# Designing a minibinder for 6-carboxy-5,6,7,8-tetrahydropterin synthase

The target, from Macrococcus: MTKFTDITAPQNFKIYDSCPLLKLKFEFNAHCRIFFTVDKYKDLSHHHYAFYLTVSSPINHMGLGVDFFEVEKIYTTYLAPKLNDQLLNHTLPEMNMTAENIAYWLWQQFEQYLPSDVDIETLELFEAPTHSVILNRQIMNE

The 63-residue starting binder: MELTEEEERVFAEKDEYFERFKEAGFTEPPPEEYRRFLEKNREIYLAAKKKLRRARRAARAAR

Structure prediction before any mutation:
């Protein structure tokens, strides 16, 4: 077992003032109907999604930014119940269940739940391993 | 750039909701009152965030 001996608190907990980028990955499986026209659609069952959330967070006097655990709890408590094993057409707003619209919804959900000093920089949603939709603040008009 | 009184109130109230959710361990959905608060104040909140981002960037550029 590793013994943590001969360690004292540093005199300087923080060594820079800029806001680093912090990146988190989330995954979910869901069902949805996607429309190409009013009368043409496809149904996806047990479809796998992955997304990356990148945030800018100020560092406090201890050298700490936003707590990754808190961001993960926001996801599992407020977002995941609408996503995991859900029919998205029933749980998400009235919209086409495209990767573009789902990414927009994810961005807005995190924006409302994250603390006010944390800024979302990008959100990248993969609806397949080979391609993604990327949102940033310029695209979101924020 | 300075926040208006309204922007300051909206920021403070949102942070108060966040601290309440954090103290609860993020164990339940946000109450309906919070959702109405955000819906009513979304533009003010985003405007305030933009001002604070500009202020941070201006401060860094001045170094």
């Amino acid at each position: 077992m590793t013994k943590f001996t001969d360690i004292t608190a540093p005199q300087n907990f923080k060594i820079y003032d800029s806001c680093p980028l912090l990146k988190l990955k989330f995954e979910f499986n869901a069902h949805c109907r996607i429309f190409f026209t009013v009368d043409k659609y496809k149904d996806l069952s047990h479809h796998h999604y992955a997304f990356y959330l990148t945030v800018s967070s100020p560092i406090n006097h201890m050298g700490l930014g936003v707590d990754f655990f808190e961001v993960e709890k926001i996801y599992t408590t407020y977002l995941a119940p609408k996503l995991n094993d859900q029919l998205l057409n029933h749980t998400l707003p009235e919209m086409n269940m495209t990767a573009e619209n789902i990414a927009y919804w994810l961005w807005q959900q995190f924006e409302q739940y994250l603390p006010s000093d944390v800024d979302i920089e990008t959100l990248e949603l993969f609806e397949a391993p080979t391609h993604s939709v990327i949102l940033n603040r310029q695209i979101m008009n924020e | 750039m300075e926040l208006t009184e309204e922007e300051e109130r909206v920021f403070a109230e949102k942070d108060e909701y966040f601290e309440r959710f954090k103290e609860a361990g993020f164990t339940e959905p946000p109450p309906e009152e919070y959702r109405r608060f955000l819906e009513k104040n979304r533009e003010i909140y985003l405007a305030a965030k933009k001002k604070l981002r500009r202020a941070r960037r201006a401060a860094r550029a001045a170094r």

The binder's two helices and connecting loop meet a target surface comprising the helical stretch E70–Y78, the segment E111–S116, and a charged patch around D119, R137 and E142. All structures and binding effects here are computed, not measured. Each trial modifies the baseline, meaning the best design so far, and every substitution is in the binder.

## The charged patch and the binder's loop

Binder R60 only grazes target C19. Could R60→E weaken the interaction? Unlikely; predicted binding stays similar, and the baseline stands. E60 makes no lasting contact, which probably explains why the charge reversal is tolerated.

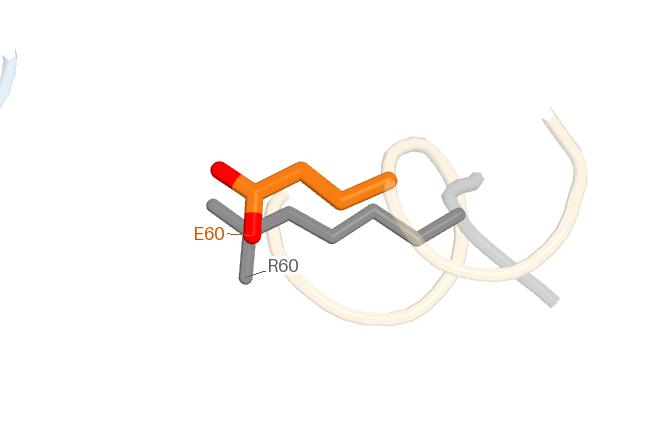
R60→E, with the old side chain gray and the new one orange; target residues, blue in close-ups, are too distant to appear. Here and below, any dashes link polar atoms that lie close in one sampled model; the text goes by what most predictions agree on, which may be fewer bonds.

K22 forms a salt bridge with target E70, and R53 forms one with target D119 while hydrogen-bonding to E142's backbone. True or false: K22→Q with R53→K would boost affinity? False; predicted affinity falls sharply. No reliable pose emerges. Losing one charge and shortening another side chain may both contribute.

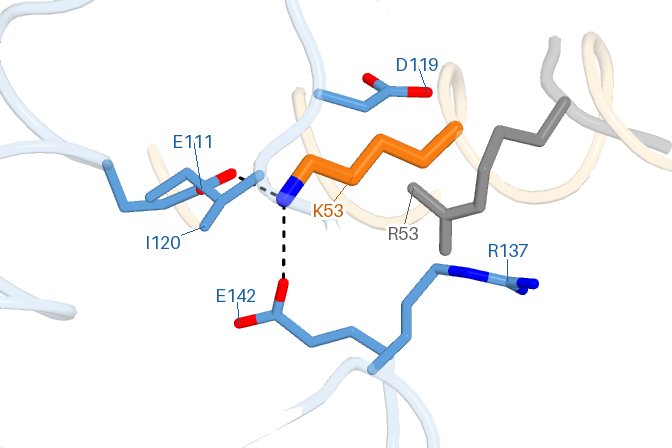
R53→K beside target E111, D119, R137 and E142.

K14 hydrogen-bonds to the target backbone at Q112 and L114, while F26 rests against target E70, K73, I74 and Y78. Is it true that K14→R with F26→Y leaves binding about equal? No; the variant is predicted to bind worse. Y26 keeps the same contacts and R14 adds a bond to target Y113's backbone, but D15 and Y45 each lose a contact with target S116, a possible cause.

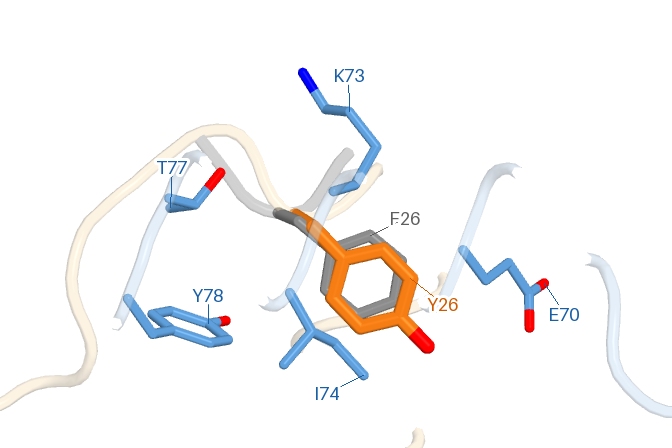
F26→Y among target E70, K73, I74, T77 and Y78.

Y34 leans on target Y113 and bonds to Q112's backbone, while F26 covers the target's E70–Y78 stretch. Is F26→W with Y34→S harmful or helpful? Harmful, the prediction says. The pose is uncertain, so crowding by tryptophan and packing lost with serine are only possibilities.

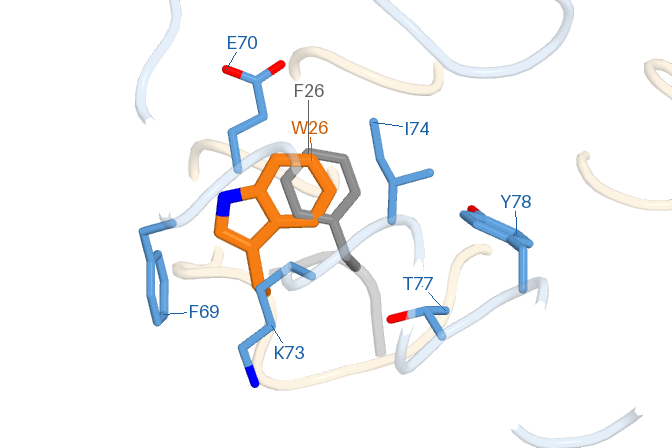
F26→W near target F69, E70, K73 and Y78.

R53 pairs with target D119 but also lies near the target's positive R137. Does R53→E make a stronger binder or a weaker one? A weaker one is expected. No dependable pose is available, but repulsion from D119 plausibly outweighs any attraction to R137.

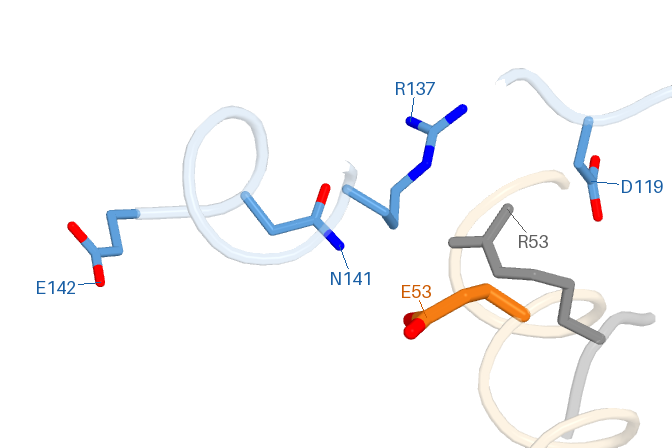
R53→E with target D119, R137, N141 and E142.

## Around target Y78 and the E111–S116 segment

F21 brushes target Y78, and Y45 lies against target S116. Does F21→R with Y45→W enhance affinity? No, modelled affinity is diminished. R21 gains a hydrogen bond to Y78, but W45 scarcely reaches the target and Y34 loses its contacts with target Q112 and Y113. These losses may outweigh the gain.

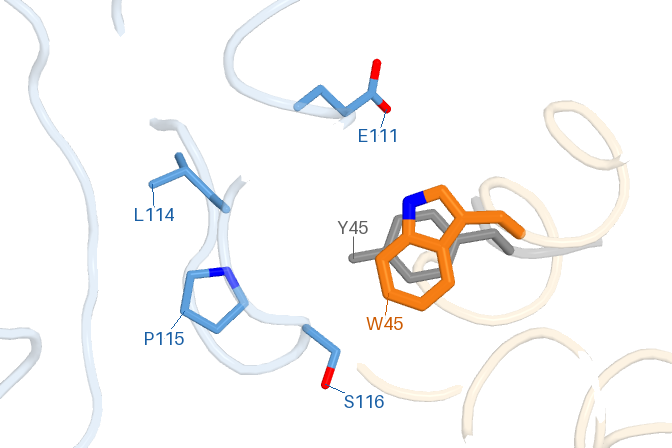
Y45→W beside target E111, L114, P115 and S116.

K14 bonds to the target's Q112 and L114 backbone, and L46 touches target E111. Could K14→I with L46→K weaken the interaction? Yes, it is predicted to. The binder cannot be placed with confidence. Isoleucine's side chain cannot form hydrogen bonds, though either substitution could be responsible.

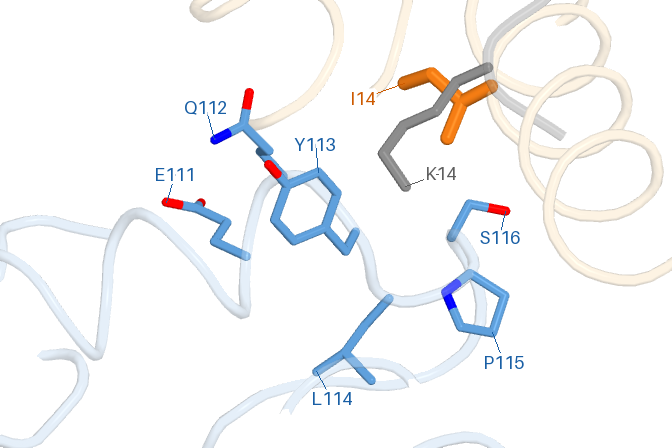
K14→I along target residues E111 to S116.

P31, near the start of the binder's second helix, has no stable target contact. True or false: P31→A would boost affinity? True; predicted affinity rises greatly, and this becomes the baseline. The A31 backbone hydrogen-bonds to target Y78. F18 gains packing against target E70 and I74, and F21 against target T77, although F26 loses some contacts. Removing proline's ring frees a backbone NH and may let this end of the binder settle more closely.

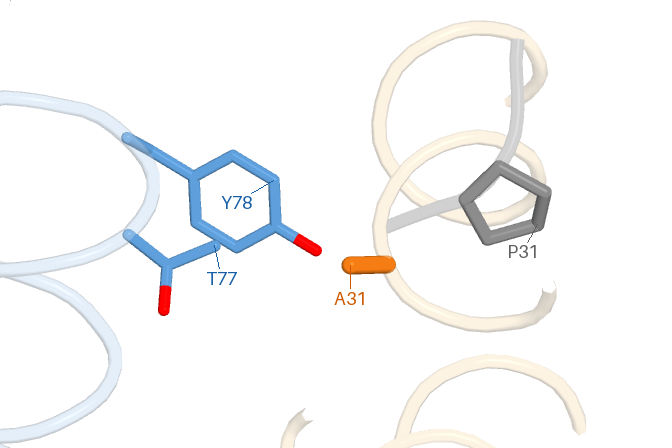
P31→A next to target T77 and Y78.

K14 now bonds to target L114's backbone, while R54 skims target N141. Is it true that K14→R with R54→N binds about as well as the baseline? No; computed binding is worse. R14 trades the backbone bond for packing against target P115, N54 has no regular partner, and D15 loses its bond to target S116. Both trials containing R14 fare worse, hinting that lysine fits better, but neither isolates it.

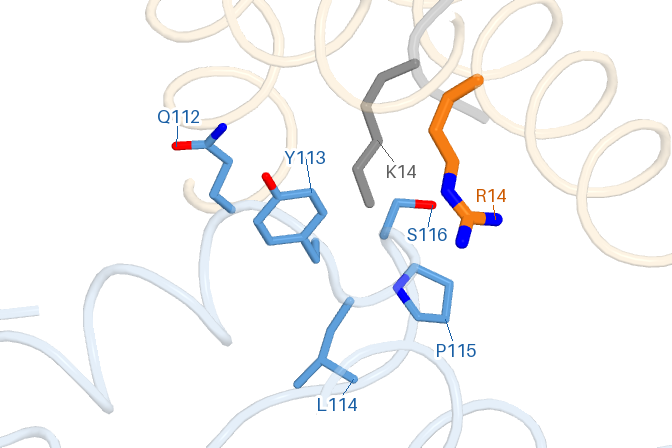
K14→R along target residues Q112 to S116.

## Across the target's E70–Y78 surface

F18 contacts target E70, I74 and P115. Y34 contacts target Y78 and Y113, bonding to the latter's backbone. Is F18→Y with Y34→L harmful or helpful? It is predicted to help, and both substitutions join the baseline. Y18 hydrogen-bonds to E70 while staying against P115, and L34 preserves packing with Y113. K14, Y45 and K49 also gain hydrogen bonds to the target. The added hydroxyl and the smaller leucine may each improve the fit, but their effects cannot be separated.

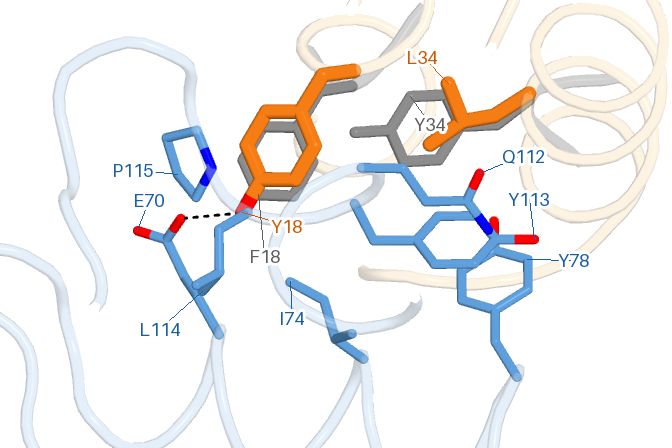
F18→Y and Y34→L with target E70, Y78, Y113 and P115.

D15 bonds to target S116, and F26 now sits against target F69, E70 and K73. Does D15→N with F26→G make a stronger binder or a weaker one? Neither; predicted binding is equivalent, so the baseline stays. N15 keeps the bond, while G26 hardly meets the target. New packing by F21 against target K73 and I74, and by L34 against target Y78, may compensate for the missing ring.

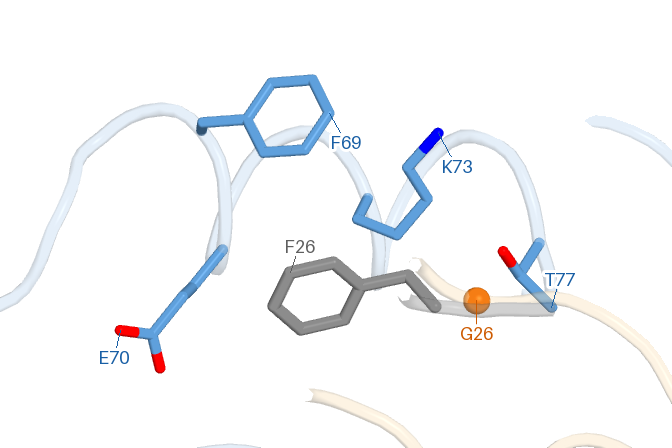
F26→G near target F69, E70, K73 and T77.

A31 bonds to target Y78 through its backbone. Does A31→I enhance affinity? No, predicted affinity drops. I31 keeps that bond and adds packing against target T77 and Y78, but F26 loses target F69 and E70, and D15 loses its bond to target S116. The bulky, branched side chain may shift the binder.

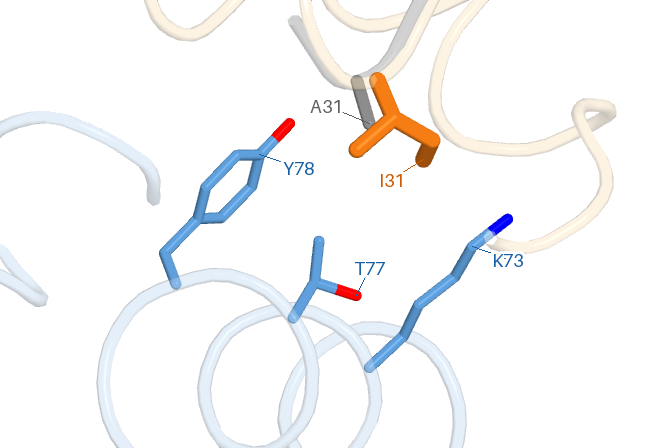
A31→I beside target K73, T77 and Y78.

## The two ends of the interface

K50 hydrogen-bonds to target N141's backbone. Could K50→R weaken the interaction? Unlikely; it is expected to stay similar, and K50 is kept. R50 forms a salt bridge with target E142 instead, apparently an even exchange.

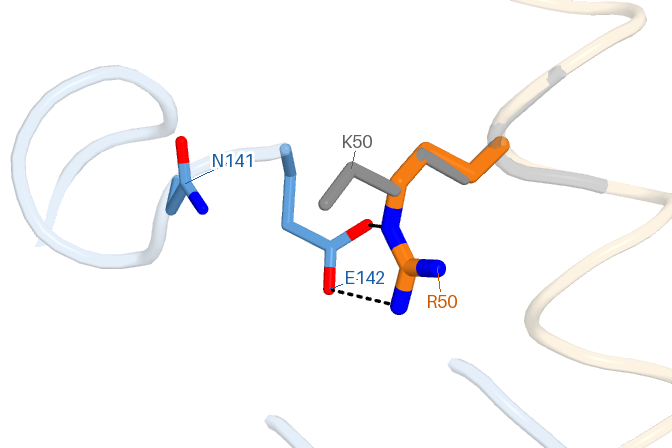
K50→R with target N141 and E142.

Y18 bonds to target E70, and A31's backbone to target Y78. True or false: Y18→K with A31→D would boost affinity? False; computed affinity falls steeply. Without a trustworthy pose the cause is unclear, though removing an aromatic ring and placing a charge near Y78 could both be costly.

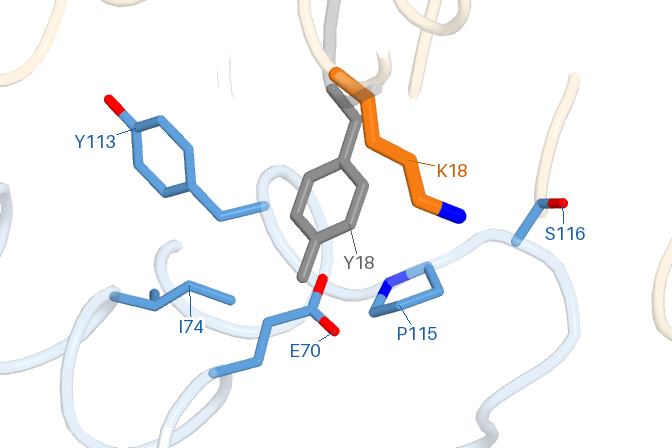
Y18→K among target E70, I74, Y113 and P115.

A24, in the first helix, has no consistent target partner. Is it true that A24→S binds about as well as the baseline? Yes, the two are predicted to be about equal, and the baseline is retained. S24 also stays clear of the target, so its hydroxyl probably has little to offer.

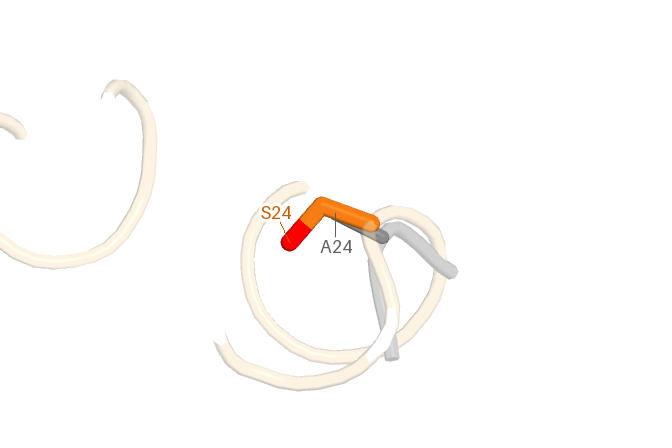
A24→S, with no target residue near enough to draw.

R53 now forms salt bridges with target E111 and E142, and R57 with target D119 and E121. Is R53→D with R57→N harmful or helpful? Harmful, by prediction. D53 faces the like charges of E111 and D119, and N57 makes only glancing contact. Lost salt bridges and added repulsion are the likely reasons, consistent with R53→E.

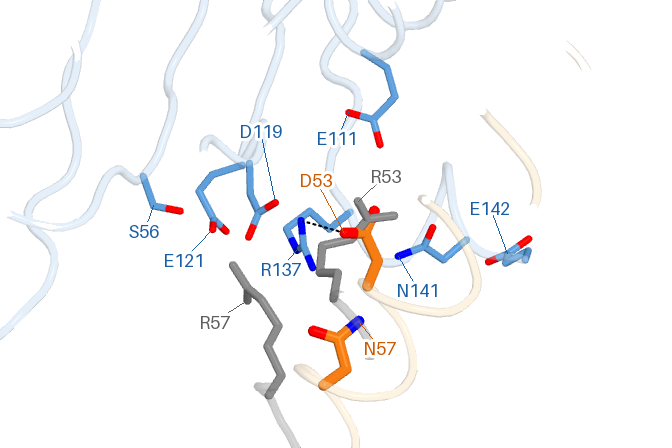
R53→D and R57→N near target E111, D119, E121, R137 and E142.

## The whole interface

The best design carries P31→A, F18→Y and Y34→L, and is predicted to bind far better than the start.

Its sequence: MELTEEEERVFAEKDEYYERFKEAGFTEPPAEELRRFLEKNREIYLAAKKKLRRARRAARAAR

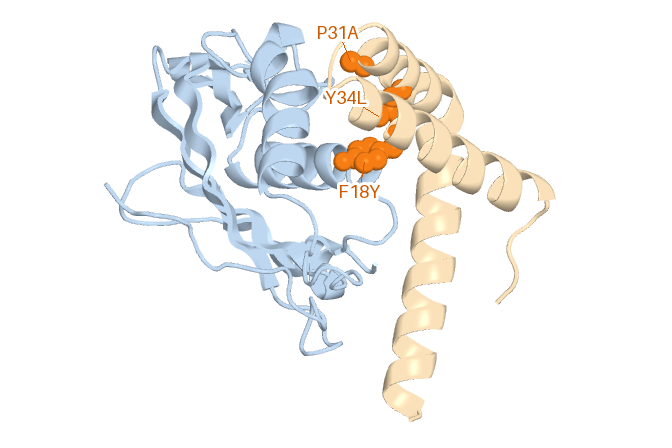
The final complex, with the target pale blue, the binder pale orange and the changed side chains as orange spheres.

The predictions favor a small residue with a free backbone NH at binder position 31, where alanine outperforms both proline and isoleucine beside target Y78. They also favor, as a pair, a hydrogen-bonding aromatic at 18, reaching target E70 and P115, and leucine at 34 against target Y113.

Along the target's E111–S116 segment, the favored design supplies hydrogen bonds from K14, D15, Y45 and K49, with hydrophobic packing from L38 and L46. Positive K22, R53, R56 and R57 meet the target's acidic residues.

The predictions disfavor acidic residues at 53. Replacing K14, or combining K18 with D31 or Q22 with K53, also fares poorly, though that evidence comes only from paired substitutions. Positions 24, 50 and 60 tolerate the changes tried, and even F26's ring appears dispensable in the final design when D15→N accompanies its removal.